Redesigning a minibinder for an S4 domain protein

The target is an RNA-binding S4 domain-containing protein from Actinomycetaceae. Its site spans helices, strands and loops, mixing hydrophobic patches with acidic side chains. All structures and outcomes here are computed predictions, untested by experiment.

Target sequence: METFPVKLPIELGQFIKLAGLTETGGQAAEAISSGAFSVNGNVETRRRHKLAEGDVVSATTLDGEVVALRVGSRERA

Starting binder, 93 residues: SSELERARAQIERAKEFAREKGQEDVFPDVDVERMSEDQLIELGESYSRAVDALARKLEEERKNGGMSPRERARYVVLFRLGMRRAIRKVRAQ

Here is the predicted structure of the unmutated complex.
């Protein structure tokens, strides 16, 4: 499972945009609200859900493959 | 070989499809010239499956009364996930 390093704290919508899955935060929010993403195996529809280090963000692609990214820490200031 | 030519065509088809949908940035700077024949074949097949899946979904939603921005965003994100997964799968081999 890939760990995607980010500066914490981060919201789910920010994470999705930062990971390059959408071009804009609005696109991330719309995809999240439609139920495209799960956090730790549970569908999460709130774009402002705060992620913690070690959380797993996942989705199922249109051709049925599961993609999962683990939240890692990039930098501590 | 014919398998390699097919794989290259599948990759080019996926790039054109993504460009038409405004999603060309989903293709990272991947040096396909350094990929083995087996890697190119796998990548082409994976890309073809992702493109076919999105194309089918877009057509289904069009027939069912159109596509909301939410539905489009969802399908585009899942398409981008599929393309990203395809590259990572090939690189892990």
């Amino acid at each position: 499972m890939e760990t995607f390093p980010v500066k914490l704290p981060i919201e789910l919508g920010q994470f999705i945009k930062l990971a390059g899955l959408t071009e804009t935060g609005g696109q991330a929010a719309e995809a999240i609200s439609s139920g495209a993403f799960s956090v730790n195996g549970n569908v999460e529809t709130r774009r402002r859900h705060k992620l913690a280090e070690g959380d797993v963000v996942s989705a199922t692609t249109l051709d049925g493959e599961v993609v999962a990214l683990r939240v890692g820490s990039r930098e501590r200031a | 070989s014919s398998e390699l030519e097919r794989a290259r065509a599948q990759i080019e088809r996926a790039k054109e499809f993504a460009r038409e949908k405004g999603q060309e940035d989903v293709f990272p700077d991947v040096d396909v010239e350094r990929m083995s024949e087996d890697q190119l074949i796998e990548l082409g097949e994976s890309y073809s499956r992702a493109v076919d899946a999105l194309a089918r979904k877009l057509e289904e939603e069009r027939k069912n009364g159109g596509m909301s921005p939410r539905e489009r965003a969802r399908y585009v994100v899942l398409f981008r996930l599929g393309m990203r997964r395809a590259i990572r799968k090939v690189r892990a081999q």

The binder meets the target mainly through its third helix, helped by its second. Each mutant is built on and compared with the working design, the best so far. Changed residues are always the binder's, and the partners they touch or approach are always the target's.

Asp25 sits near Glu23, Ala50 grazes Asp63, and Leu54 rests on Leu62. Is predicted complex formation favoured by Asp25 to Glu, Ala50 to Leu and Leu54 to Phe? It is essentially unaffected, so the starting design stays. Leu50 reaches Leu62 and Asp63, and Phe54 keeps Leu62, without evident net benefit.

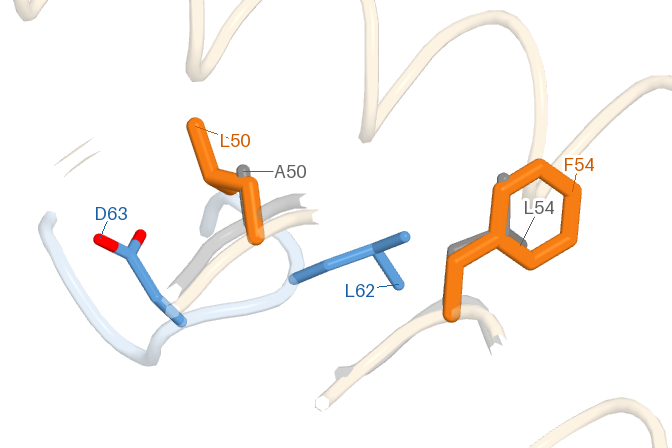
Ala50 to Leu and Leu54 to Phe beside Leu62 and Asp63, with old side chains gray, new ones orange and target residues blue. These views use one predicted model apiece and draw its polar contacts as dashes; the description keeps to bonds found in a majority of the models.

The next mutant combines Lys57 to Arg and Lys89 to Arg, neither in steady contact, with Val77 to Ala, where valine meets Thr22, Ala31 and Phe37. Should it bind worse? No, it is predicted to bind better and becomes the working design. Ala77 lies against Leu21 and Phe37. A smaller side chain may seat the third helix more comfortably, though the arginines could contribute.

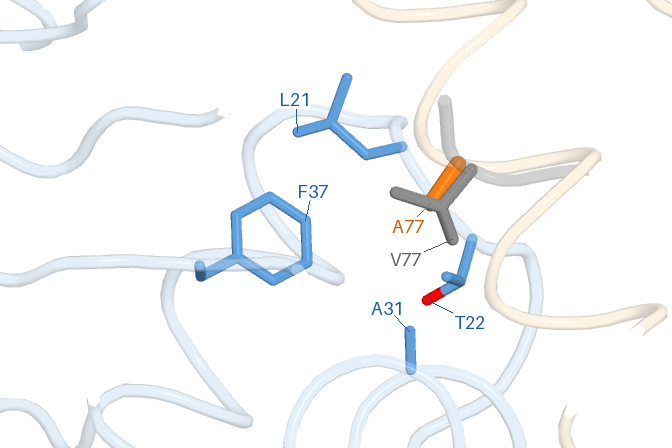
Val77 to Ala with Leu21, Thr22, Ala31 and Phe37.

Gln10 grazes Thr61 and Leu62, Arg84 pairs with Glu2 and hydrogen-bonds to Ala19's backbone, and Arg85 bonds to Val66's backbone. What do Gln10 to His, Arg84 to Ser and Arg85 to Gln do? Predicted binding strength falls sharply. The pose shifts, Ser84 loses contact and Gln85 keeps only packing on Val67, suggesting that the arginines' polar links help position the helix.

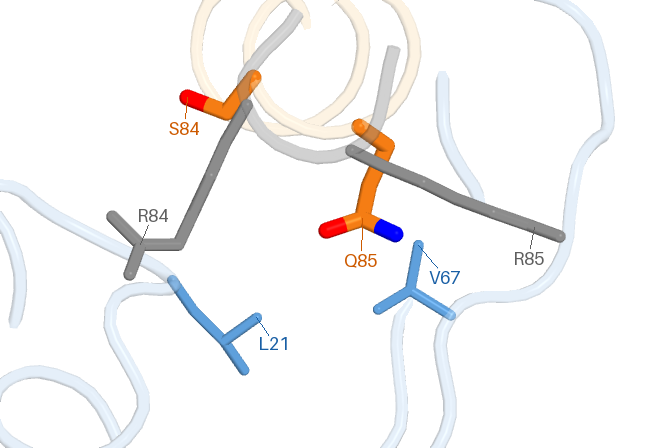
Arg84 to Ser and Arg85 to Gln with Leu21 and Val67.

Phe79 lies against Leu62, near those same arginines' helix turns. Where does a mutant with Phe79 to Met, Arg84 to Glu and Arg85 to Lys land? Far below the working design, with no reliable predicted pose. Putting an acid where arginine paired with Glu2 is a plausible cause.

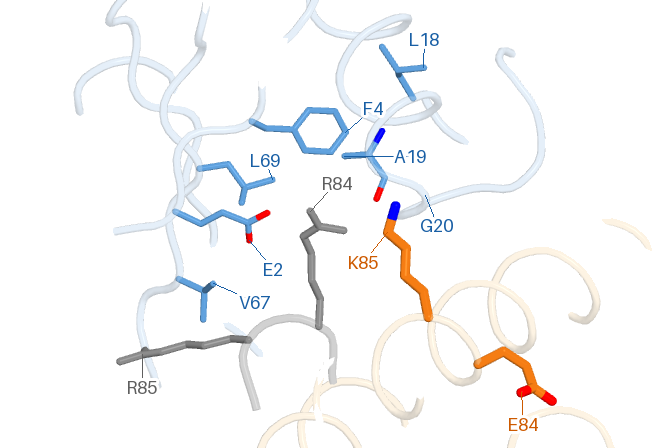
Arg84 to Glu and Arg85 to Lys with Glu2, Phe4, Ala19 and Val67.

Ala50 and Ala53, on the second helix, now lack steady partners. Do Ala50 to Leu and Ala53 to Gly raise predicted binding? They do, and both are kept. Leu50 reaches Asp63, Gly53 grazes Leu62, and the binder's Leu54 and Arg57 settle on Leu62. Trading bulk between neighboring turns may fit this helix to the target loop.

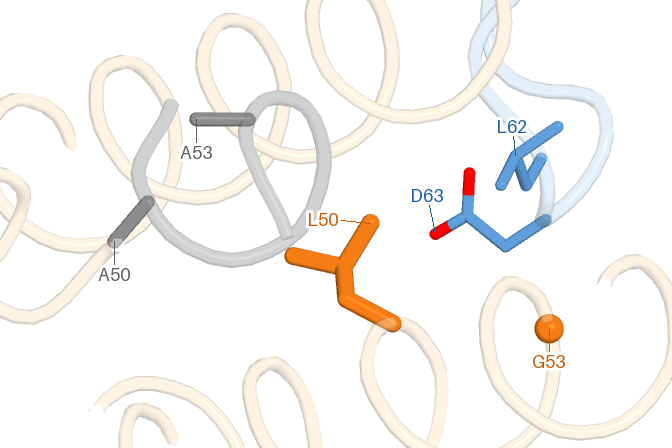
Ala50 to Leu and Ala53 to Gly with Leu62 and Asp63.

Glu37 has no steady partner, while Leu54 contacts Leu62 and Tyr75 skims it. Are Glu37 to Asp, Leu54 to Phe and Tyr75 to Leu good or bad for predicted binding? Good, and all are carried forward. Phe54 and Leu50 both meet Leu62, and the binder's Arg74 gains Gly35 and Ala36. A snugger hydrophobic surround for Leu62 may explain it, though no change is isolated.

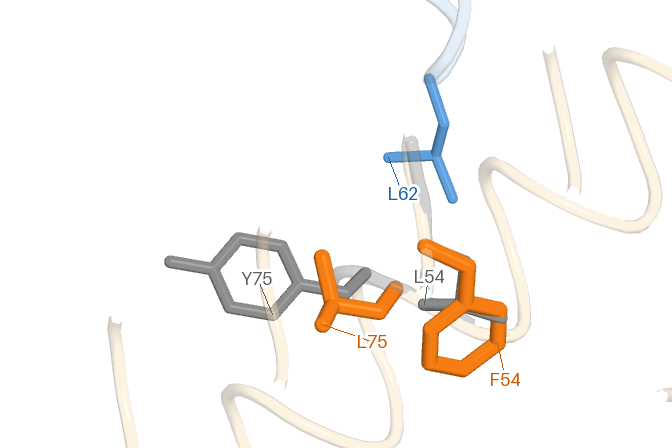
Leu54 to Phe and Tyr75 to Leu around Leu62.

Neither Gln10 nor Asp25 holds a steady contact now. Do Gln10 to Glu and Asp25 to Glu favour the modelled complex? They strongly disfavour it. Glu25 approaches Glu23, and the third helix loses packing on Ala31, Gly35 and Ala36. Repulsion may contribute, although Glu25 was tolerated earlier, when it stayed clear of the target.

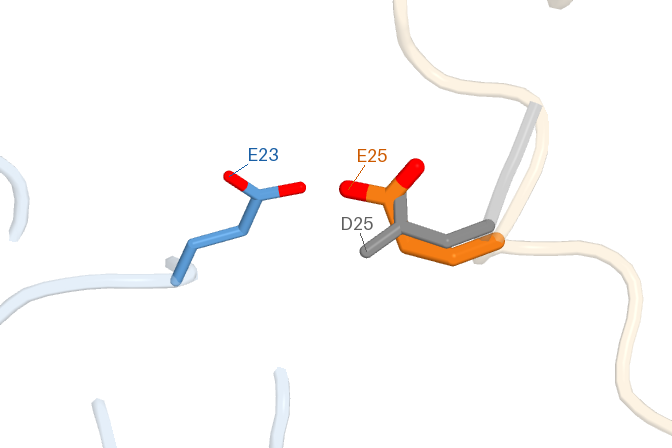
Asp25 to Glu near Glu23.

Arg49 skims Leu62 and Asp63, Arg70 bonds to Ser33's backbone and lies on Ser34, and Arg89 is free. Should Arg49 to Lys, Arg70 to Ser and Arg89 to Trp weaken binding? Yes, greatly, in the prediction. Lys49 meets Asp63 and Ser70 loses the hydrogen bond, but these modest differences leave the size of the drop unexplained.

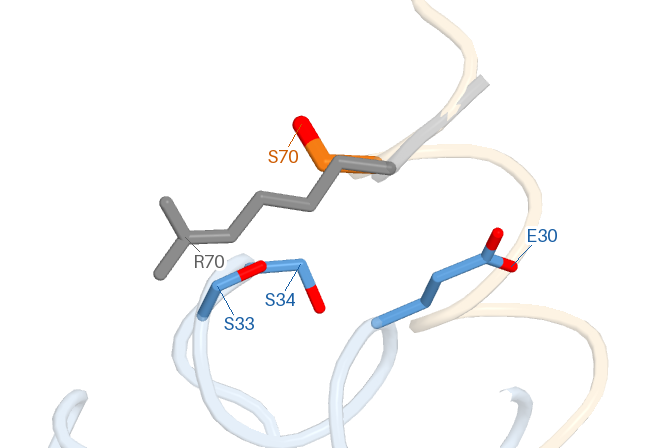
Arg70 to Ser with Glu30, Ser33 and Ser34.

Arg84 now bonds to Gly20's backbone, lies along Thr22 and forms a salt bridge with Glu23. What is the impact of Arg84 to Ala, together with Arg49 to Gln and Arg70 to His at the contacts just described? Predicted binding drops steeply. His70 still finds a backbone bond, at Ser34, whereas Ala84 touches nothing steadily, making it the likelier cause.

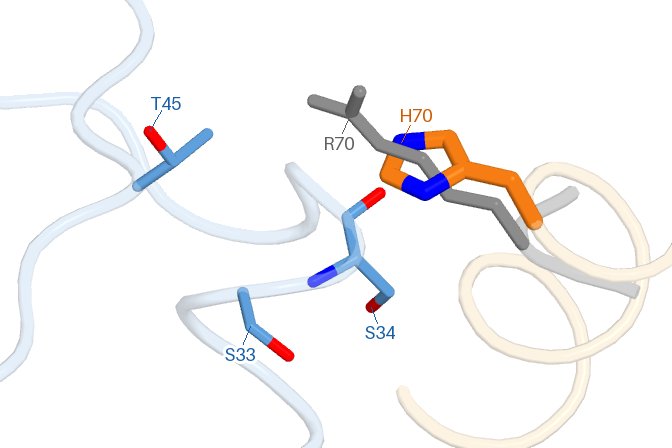
Arg70 to His with Ser33 and Ser34.

Arg88, like Arg84, hydrogen-bonds to Gly20's backbone. Where do Arg84 to Phe and Arg88 to His place the binder? Below the working design in predicted binding. Phe84 covers Leu21, Thr22 and Glu23, while His88 loses contact. Packing apparently cannot replace the salt bridge and backbone bonds.

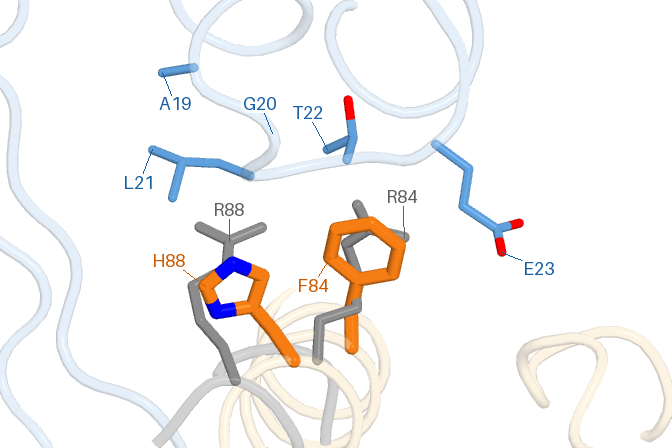
Arg84 to Phe and Arg88 to His along Ala19 through Glu23.

Arg56 has no steady partner, and Leu75 and Phe79 brush Leu62. Do Arg56 to Glu, Leu75 to Arg and Phe79 to Trp raise predicted binding? No, they lower it greatly. Arg75 presses on Leu62 and Leu50 loses hold of it, so added charge and bulk may disturb this hydrophobic cluster.

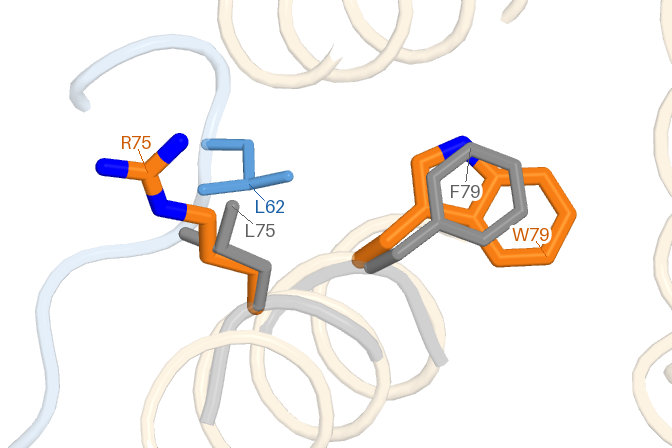
Leu75 to Arg and Phe79 to Trp around Leu62.

Arg49 and Arg80 lightly touch the Leu62 loop and Gln27, respectively, while Arg84 holds Gly20 and Glu23. Are Arg49 to Ala, Arg80 to Ser and Arg84 to Gln good or bad? Bad for predicted binding. Gln84 retains packing on Thr22 and Glu23 without the polar bonds. As with phenylalanine, that packing may soften the loss.

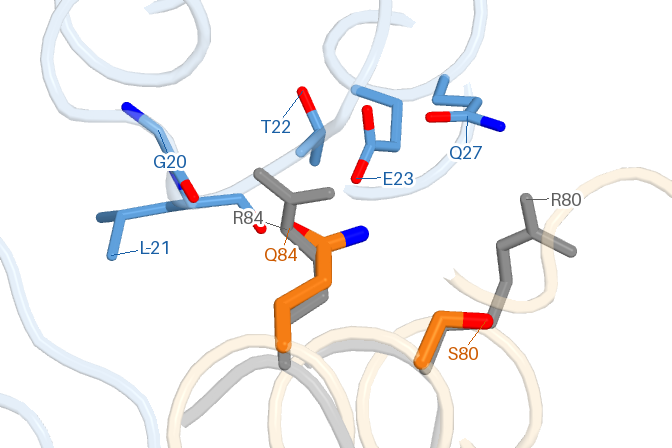
Arg80 to Ser and Arg84 to Gln with Gly20, Thr22, Glu23 and Gln27.

Leu81 nestles against Leu21, Phe37 and Thr61, Leu75 brushes Leu62, and Arg70 bonds to Ser33. Is the complex favoured by Arg70 to Asn, Leu75 to His and Leu81 to Asn? It is heavily disfavoured, with no dependable predicted pose. Burying polar asparagine on the hydrophobic patch is probably costly.

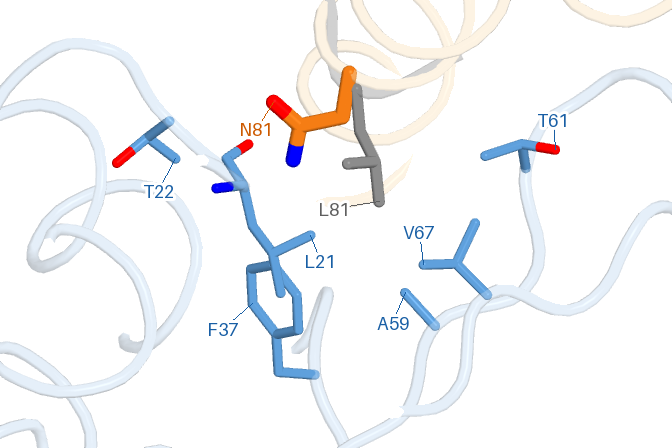
Leu81 to Asn with Leu21, Phe37, Thr61 and Val67.

Leu78 bridges Ala36 and Leu62, and Phe54 and, faintly, Arg49 also touch Leu62. Should Arg49 to Ala, Phe54 to Leu and Leu78 to Ala make binding worse? Yes, far worse in the prediction, with no convincing pose. Earlier designs docked with Leu54, which points toward a gap left at position 78.

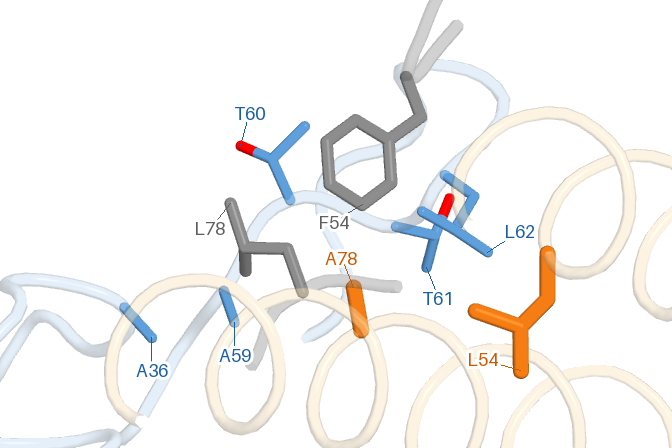
Phe54 to Leu and Leu78 to Ala with Ala36, Thr61 and Leu62.

Leu50 meets Leu62 and Asp63, Arg85 lies on Val67, and Arg89 remains free. How do Leu50 to Ala, Arg85 to Lys and Arg89 to Lys affect binding? Its predicted strength decreases greatly. Lys85 gains a salt bridge with Glu65, but Ala50 loses contact, as does Leu78 with Ala36. New charge pairs seemingly do not repay lost packing.

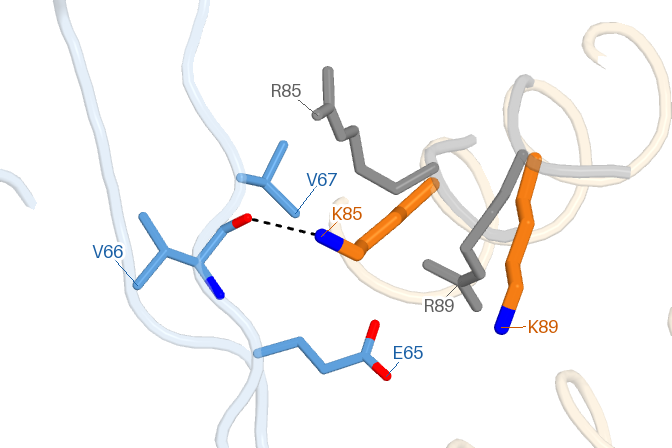
Arg85 to Lys and Arg89 to Lys with Glu65, Val66 and Val67.

Leu78 touches Ala36 and Leu62, Arg85 touches Val67, and Arg88 bonds to Gly20. Where does a mutant with Leu78 to Phe, Arg85 to Ile and Arg88 to His land? Far below the working design, without a trustworthy predicted pose. Position 78 may suit leucine's size specifically, though the accompanying changes cloud this.

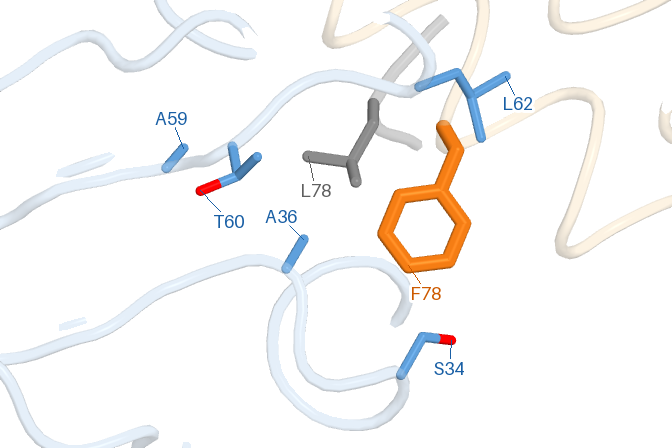
Leu78 to Phe with Ser34, Ala36 and Leu62.

Phe54 rests on Leu62, Leu81 on the Leu21 and Phe37 patch, and Arg85 on Val67. Do Phe54 to Val, Leu81 to Met and Arg85 to Tyr raise predicted binding? No, it falls a long way. Each keeps its partners and Met81 adds Ala59 and Val67, but Leu50 leaves Leu62. The contacts do not clearly explain so large a loss.

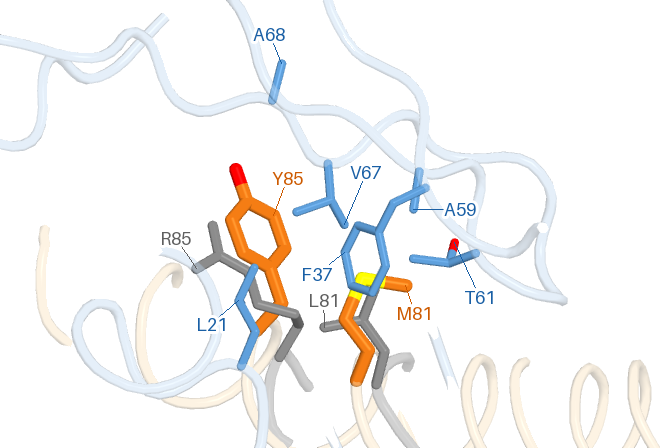
Leu81 to Met and Arg85 to Tyr with Leu21, Phe37, Ala59 and Val67.

Lys21 and Pro28 have no steady partners, while Arg70 engages Ser33 and Ser34. Are Lys21 to Ile, Pro28 to Asp and Arg70 to Glu good or bad for predicted binding? Neither, and the working design stays. Glu70 merely brushes Ser34, suggesting that Arg70's hydrogen bond is dispensable and that earlier losses involving this position may have other causes.

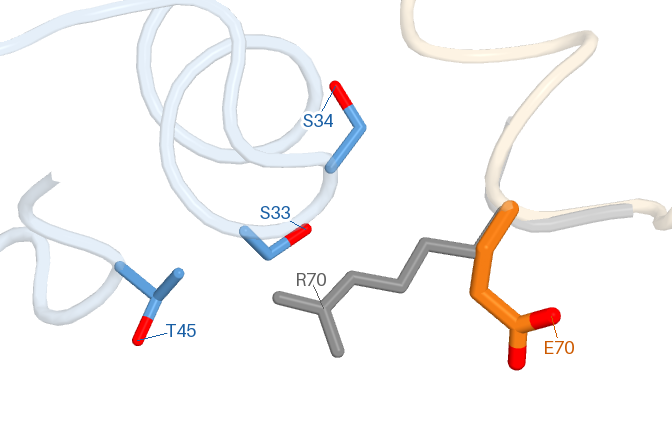
Arg70 to Glu with Ser33 and Ser34.

The best design carries Glu37 to Asp, Ala50 to Leu, Ala53 to Gly, Leu54 to Phe, Lys57 to Arg, Tyr75 to Leu, Val77 to Ala and Lys89 to Arg. It is predicted to bind far better than the start, with a confidently modelled interface.

Final sequence: SSELERARAQIERAKEFAREKGQEDVFPDVDVERMSDDQLIELGESYSRLVDGFARRLEEERKNGGMSPRERARLVALFRLGMRRAIRRVRAQ

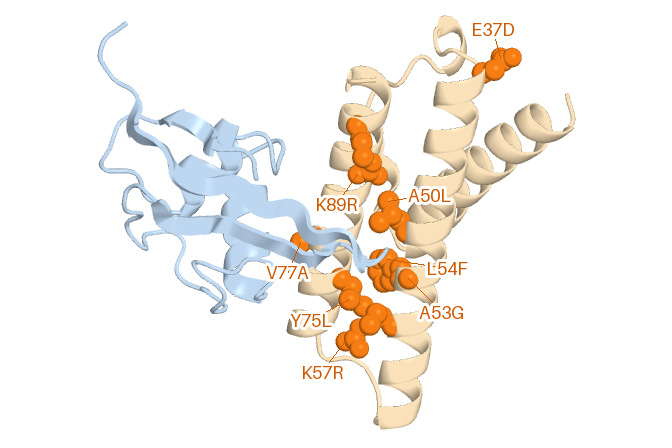
The final complex, target pale blue and binder pale orange, with changed side chains as orange spheres.

The predictions favor a closely fitted hydrophobic center, with the binder's Leu50, Phe54 and Leu78 around the target's Leu62, small Ala77 against Ala31, and Leu81 on Leu21 and Phe37. They also favor flanking arginines: Arg74 along Ser34 through Ala36, Arg84 at Gly20 and Glu23, Arg85 over Val67, and Arg88 at Gly20. Position 70 appears more forgiving. Although changes were only tested in groups, the predictions argue against replacing Arg84 or Arg85, resizing Leu78, putting polar groups at 75 or 81, and trading central packing for peripheral salt bridges.